Side-chain swaps in a minibinder against a type I restriction enzyme domain

The surface covered by the binder combined an exposed β-strand edge, a neighbouring patch of aromatic side chains and a rim of polar loops. It belonged to a type I restriction enzyme R protein N-terminal domain-containing protein from Flavobacteriales. None of the binders was made or assayed, and all structures and binding effects were computed.

Target sequence: MIKLNFPDFKFNIKNKDNKPHIFDILRKKLILLTPEEWVRQHVINFLISSNIPKNHIAVEKKIIINKMTKRFDLVVHNRNGNILLLVECKAPNVKIDQKVFDQTSIYNQHLKSKYLMITNGLNHFYFKVDDKAKTYNFVKNFPLK

Starting binder sequence, 75 residues: MSGWRFIYGDQEVTVSEFFARAYAEELEQAARTYRALVASGDDSEEAREQKRRLLELMRYARRNYDEVRRELRRE

Binder residues R5 and I7 paired through their backbones with target K134, Y136 and F138. The binder's first helix lay across target F101, F125, F127 and F138, while its second ran along the loops bearing target K3, N5, K95 and N123. Each step made one or more swaps in the working design, the best binder up to that point, and was compared with it.

The first step was F19I/Y23H. Binder F19 had rested on target I96, D97, F101 and F125, while Y23 had hydrogen-bonded to the I96 backbone and touched N123 and F125. Predicted affinity stood level with that of the working design, which was retained. I19 kept most of the old contacts, but H23 only grazed N123. Isoleucine probably supplied enough hydrophobic surface, and the tyrosine's hydrogen bond seemed dispensable in this pairing.

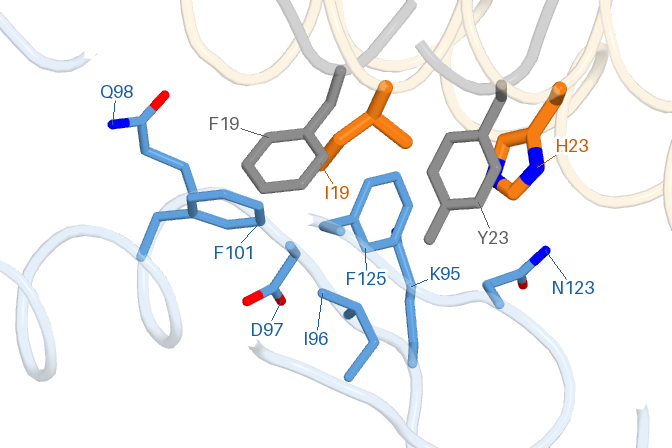
F19I/Y23H near target I96, F101, N123 and F125, with old side chains in gray, new ones in orange and target residues in blue. These views use one predicted model apiece and draw its polar contacts as dashes; the text goes by what most predictions agree on, which may be fewer bonds.

I7V shortened a strand residue that had touched target T135 and N137. The variant's computed affinity was maintained, and the swap was not adopted. V7 lost N137 but preserved the backbone hydrogen bonds to target Y136 and F138. Both side chains are β-branched and suit a strand, which plausibly mattered more than their length.

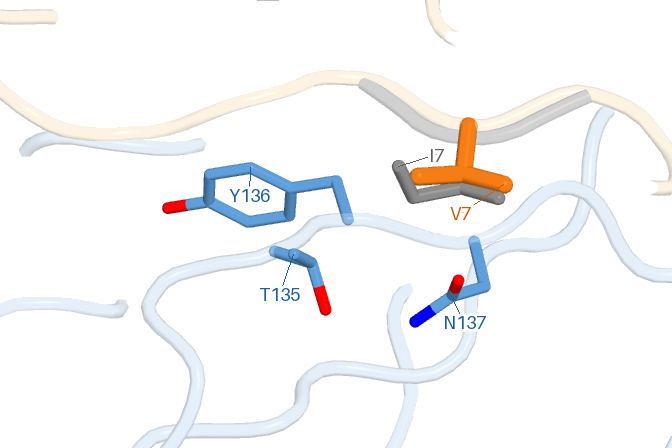
I7V beside target T135, Y136 and N137.

Y8P replaced the tyrosine just beyond the strand, which had leaned on target F138. This sequence was predicted to bind far more loosely, and no reliable complex emerged. Loss of the ring, or proline's constraint on the backbone next to the paired strand, could have been responsible.

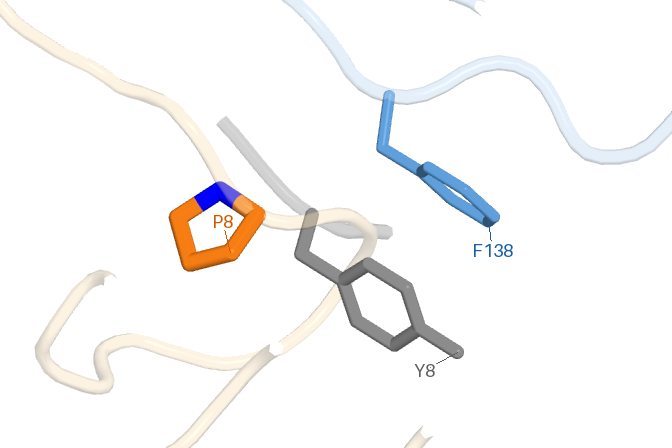
Y8P beside target F138.

W4Y altered a tryptophan that had spread over target Q109, V129, D131, K134, T135 and Y136. The variant was expected to bind about as strongly as the working design and was set aside. Y4 stayed against K134, T135 and Y136 and formed a hydrogen bond to D131. A smaller ring with a polar tip could apparently stand in for the indole.

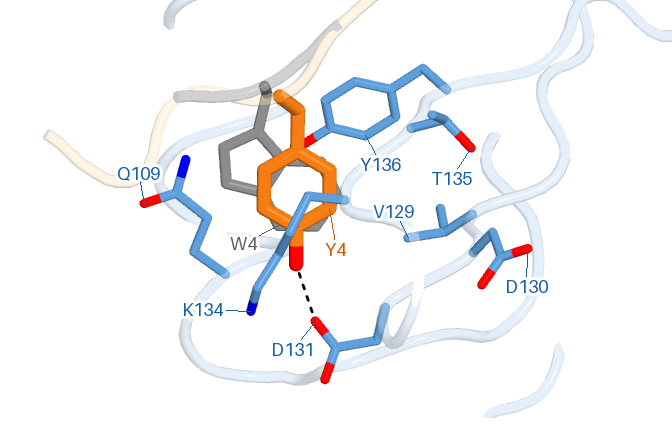
W4Y among target Q109, V129, D131, K134, T135 and Y136.

F6P changed a strand residue whose ring had lain against target F101 and Y136. Modelled affinity fell below that of the working design. P6 made only glancing contact with Y136. Proline both removes the aromatic surface and lacks the amide hydrogen used in strand pairing, so either packing or strand geometry may have suffered.

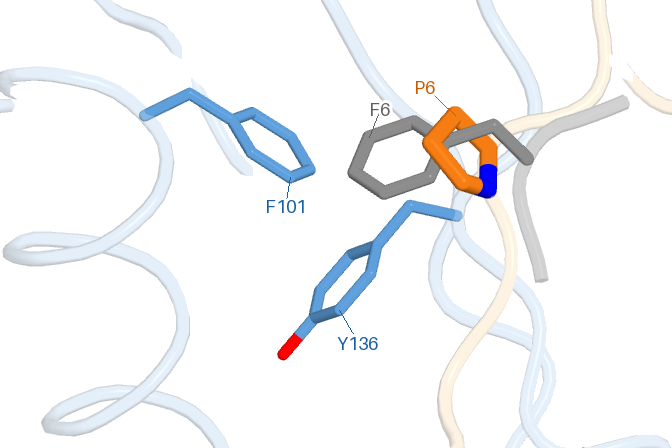
F6P beside target F101 and Y136.

E25P acted on the first helix, where the glutamate had formed a salt bridge with target K140. The variant's predicted affinity decreased sharply, and the binder could not be placed with confidence. Proline interrupts helical hydrogen bonding, so distortion of this contact-rich helix was a likely cause.

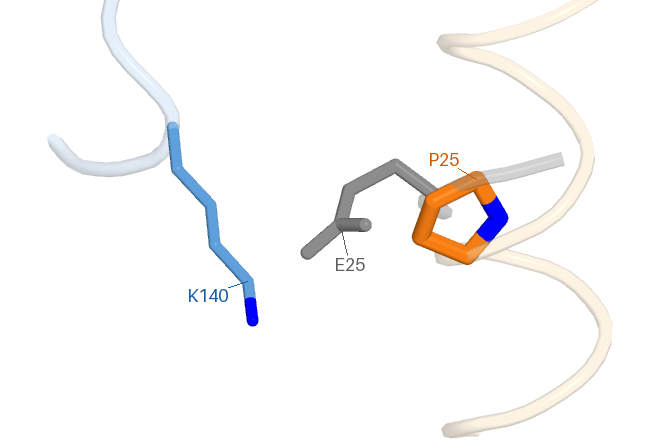
E25P beside target K140.

In G3A/Y23W, binder G3 had scarcely reached target K134, whereas Y23 had engaged I96, N123 and F125. The sequence bound much more loosely in the model and yielded no dependable structure. Since histidine had been accommodated at position 23, tryptophan may have been too bulky. The loop might equally have needed glycine's flexibility, and the two effects could not be separated.

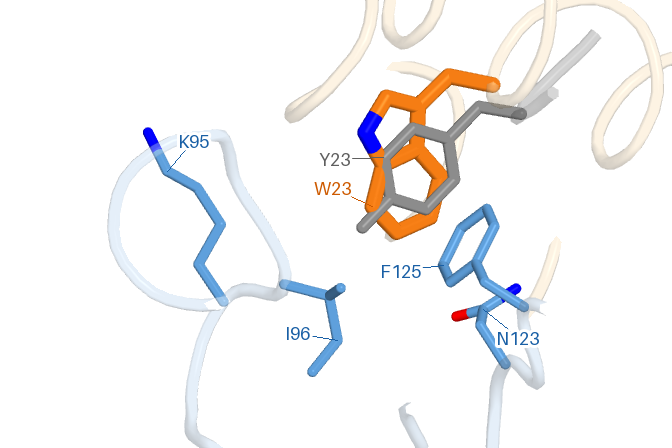
Y23W among target K95, I96, N123 and F125.

R5K exchanged basic residues where the arginine had touched target T135 and its backbone had paired with K134 and Y136. The variant was predicted to bind as strongly as the working design, which stayed in place. K5 gave up the T135 contact but kept the pairing, suggesting that this position worked mainly through its backbone.

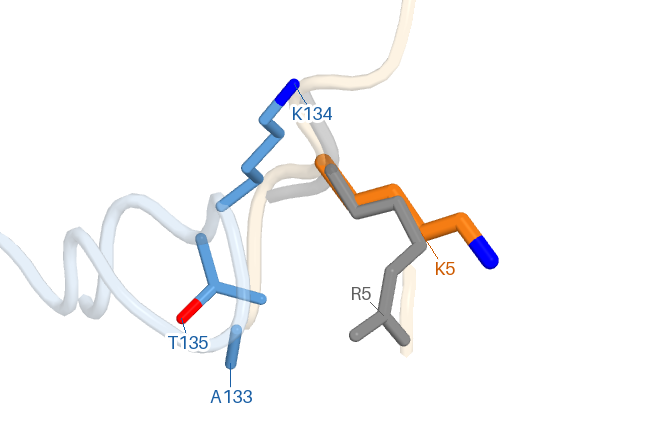
R5K beside target A133, K134 and T135.

W4Q returned to the tryptophan lying across target Q109, V129, D131 and K134 to Y136. Computed affinity stood below that of the working design. Q4 touched only Y136. Set beside the tolerated tyrosine, this suggested that the site needed a broad ring, which a flexible polar chain could not replace.

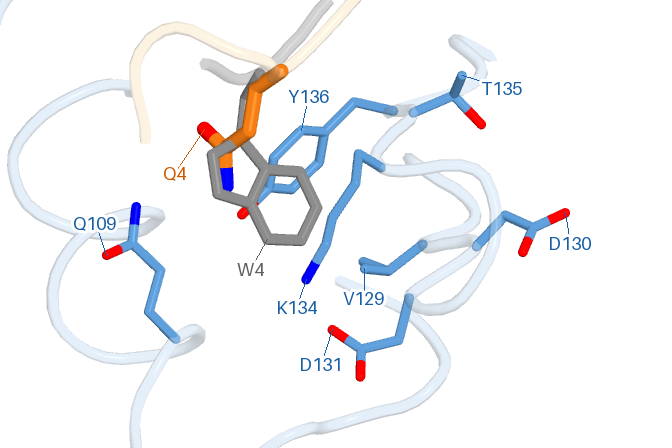
W4Q among target Q109, V129, D131, K134, T135 and Y136.

E26F replaced a first-helix glutamate that had only brushed target N123 and H124. The variant's predicted affinity increased, and it became the working design. F26 itself merely skimmed target N5 and N123, so its own contacts did not explain the gain. Elsewhere, binder F19 reached target F127, L57 reached L122 and R5 bonded to the A133 backbone. Removing an unpaired charge may have let the helices settle better.

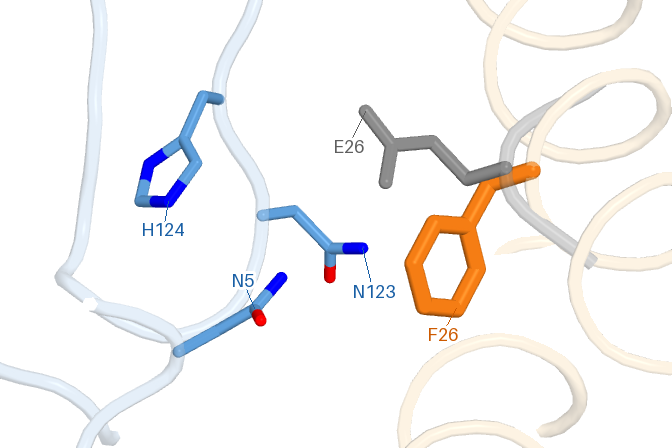
E26F near target N5, N123 and H124.

F18Y/F26A changed binder F18, which had contacted target F127, N137 and F138, along with the lightly engaged F26. The sequence was expected to bind with unchanged tightness and was not carried forward. Y18 lay on target F125, F127 and F138, and A26 remained marginal. Unless the swaps offset each other, position 26 had benefited more from losing glutamate than from gaining a ring.

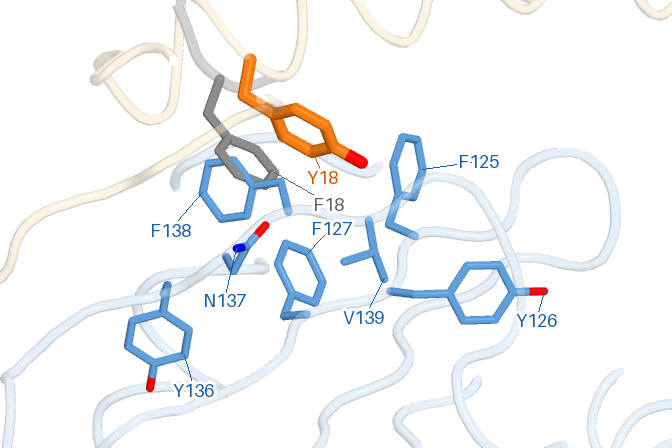
F18Y among target F125, F127, N137 and F138.

R5H/F19S altered the strand arginine, now also bonded to target A133, and the phenylalanine covering target I96, D97, F101, F125 and F127. The variant was predicted to bind far less strongly than the working design. H5 preserved the strand pairing. S19 hydrogen-bonded to the I96 backbone but packed only against F125. Leaving the hydrophobic patch poorly covered was the likelier cause, although serine was not tested alone.

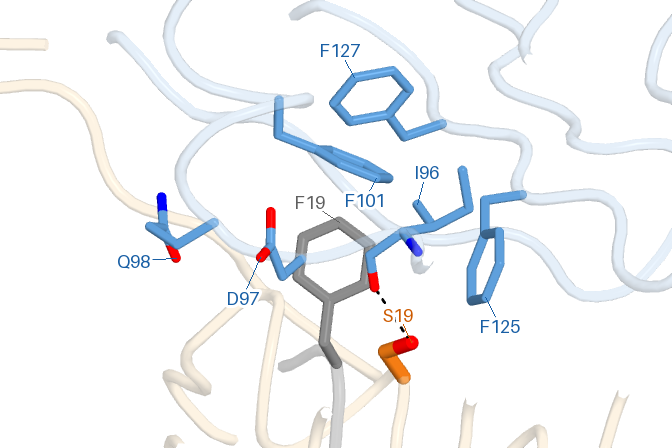
F19S among target I96, D97, F101, F125 and F127.

A22R put a long, charged side chain where alanine had met target F125 and F138. Modelled affinity stood level with that of the working design, and alanine was kept. R22 lay along target F125 and K140. Its aliphatic stem presumably preserved the packing while its charge escaped toward solvent.

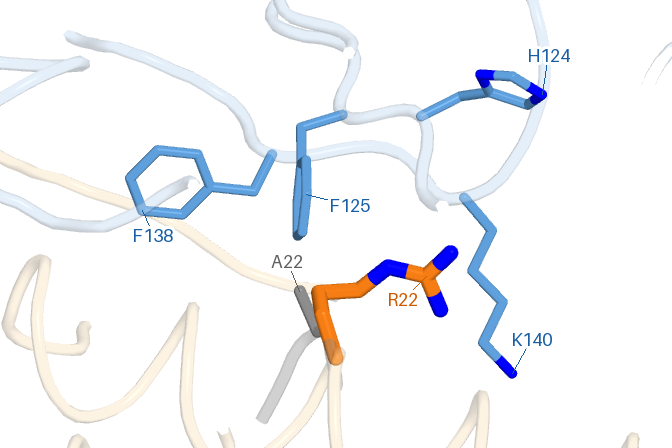
A22R near target H124, F125, F138 and K140.

R5K/E25D changed the arginine contacting target A133 to Y136 and shortened the glutamate paired with target K140. The variant's computed affinity was maintained, leaving the working design as it was. K5 again retained the backbone pairing, while D25 made no lasting contact. The salt bridge thus appeared expendable, supporting helix disruption as the explanation for E25P.

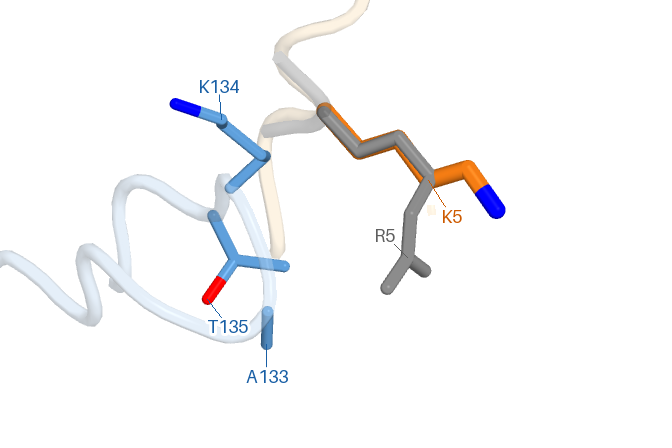
R5K beside target A133, K134 and T135.

Y8T/F19R removed the binder ring on target F138 and the one covering the patch around target F101 and F125. The sequence was predicted to bind far more loosely, with no credible arrangement of the complex. Burying arginine among phenylalanines would be costly, but replacing Y8 had already proved damaging with proline, so either swap could have contributed.

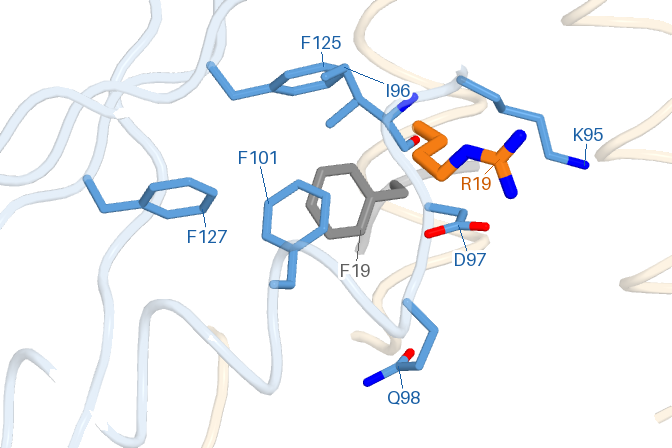
F19R among target I96, D97, F101, F125 and F127.

Q29E/N64Y involved both helices. Binder Q29 had barely reached target K140, and N64 had rested against target K95. The variant was predicted to bind much more strongly and became the working design. E29 formed a salt bridge with K140. Y64 hydrogen-bonded to the backbone of target P92 and N93 and packed against V94 and K95. Charge pairing and fuller coverage of the loop were both plausible benefits, but neither swap was isolated.

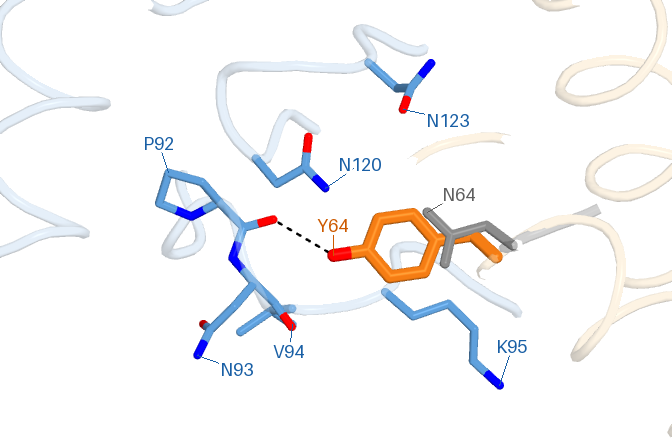
N64Y beside target P92, N93, V94 and K95.

L57F enlarged a second-helix leucine that had sat against target N5 and L122. Computed affinity stood far below that of the working design. F57 kept only L122, and binder R53 lost both its hydrogen bond to the target L4 backbone and its salt bridge with target D8. The rigid ring may have pushed the helix away from the target's N-terminal loop.

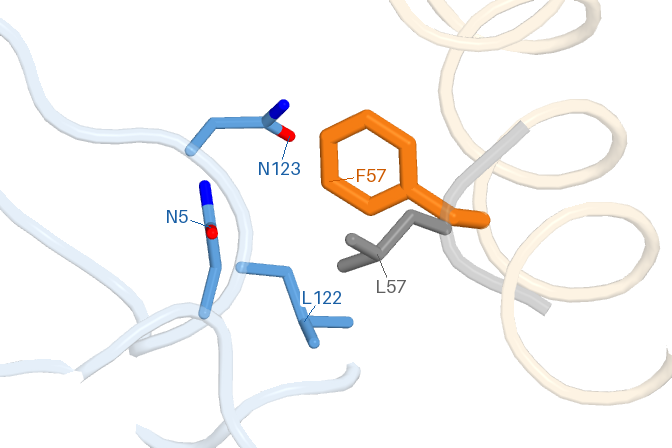
L57F near target N5, L122 and N123.

In F19I/E49R, binder F19 had covered target I96, D97, Q98, F101 and F125, while E49 had lightly touched target K3. The variant's predicted affinity decreased. I19 retained only D97 and F125, and R49 found no stable partner. Isoleucine had been tolerated alongside Y23H, but here it also lost F101. That thinner packing, repulsion between R49 and K3, or both could account for the decline.

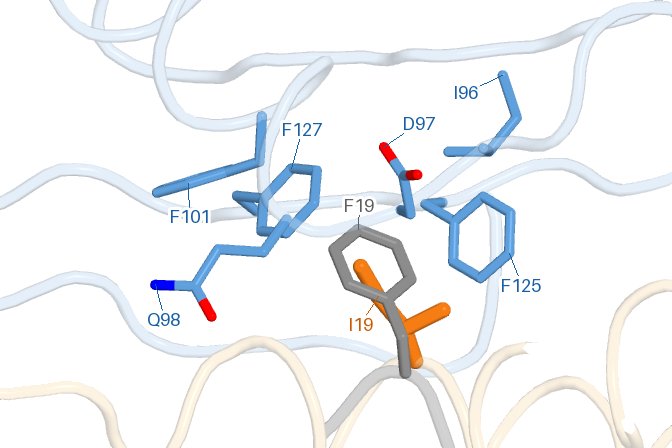
F19I among target I96, D97, Q98, F101 and F125.

The best design overall carried E26F/Q29E/N64Y. Its predicted binding was far stronger than that of the starting binder, and its interface was modelled with confidence.

Final binder sequence: MSGWRFIYGDQEVTVSEFFARAYAEFLEEAARTYRALVASGDDSEEAREQKRRLLELMRYARRYYDEVRRELRRE

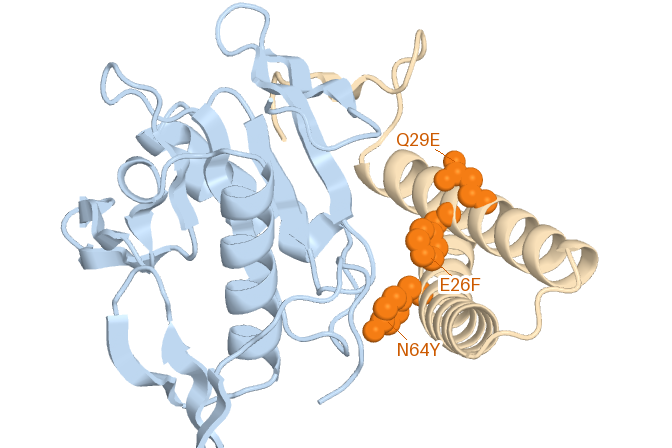
The final complex, with the target in pale blue, the binder in pale orange and side chains that differ from the start as orange spheres.

Taken together, the predictions favored a binder that paired with the target's strand edge and covered the adjacent aromatic patch. Binder positions 5 and 7 contributed chiefly backbone hydrogen bonds and accepted conservative swaps. Position 4 called for a broad aromatic ring, and F6 and Y8 were best left on target F101, Y136 and F138. In the first helix, the models favored a large hydrophobic residue at 19, most reliably phenylalanine, with an aromatic neighbour at 18. Position 22 was more permissive.

Around the rim, the predictions favored an uncharged residue at binder position 26, leucine at 57, and the combination of glutamate at 29 facing target K140 with tyrosine at 64 on the target's P92 to K95 loop. They argued against proline at binder positions 6, 8 and 25, glutamine at 4 and phenylalanine at 57. With less certainty, because the swaps came in pairs, they also disfavored serine or arginine at 19, tryptophan at 23 and a positive charge at 49 near target K3.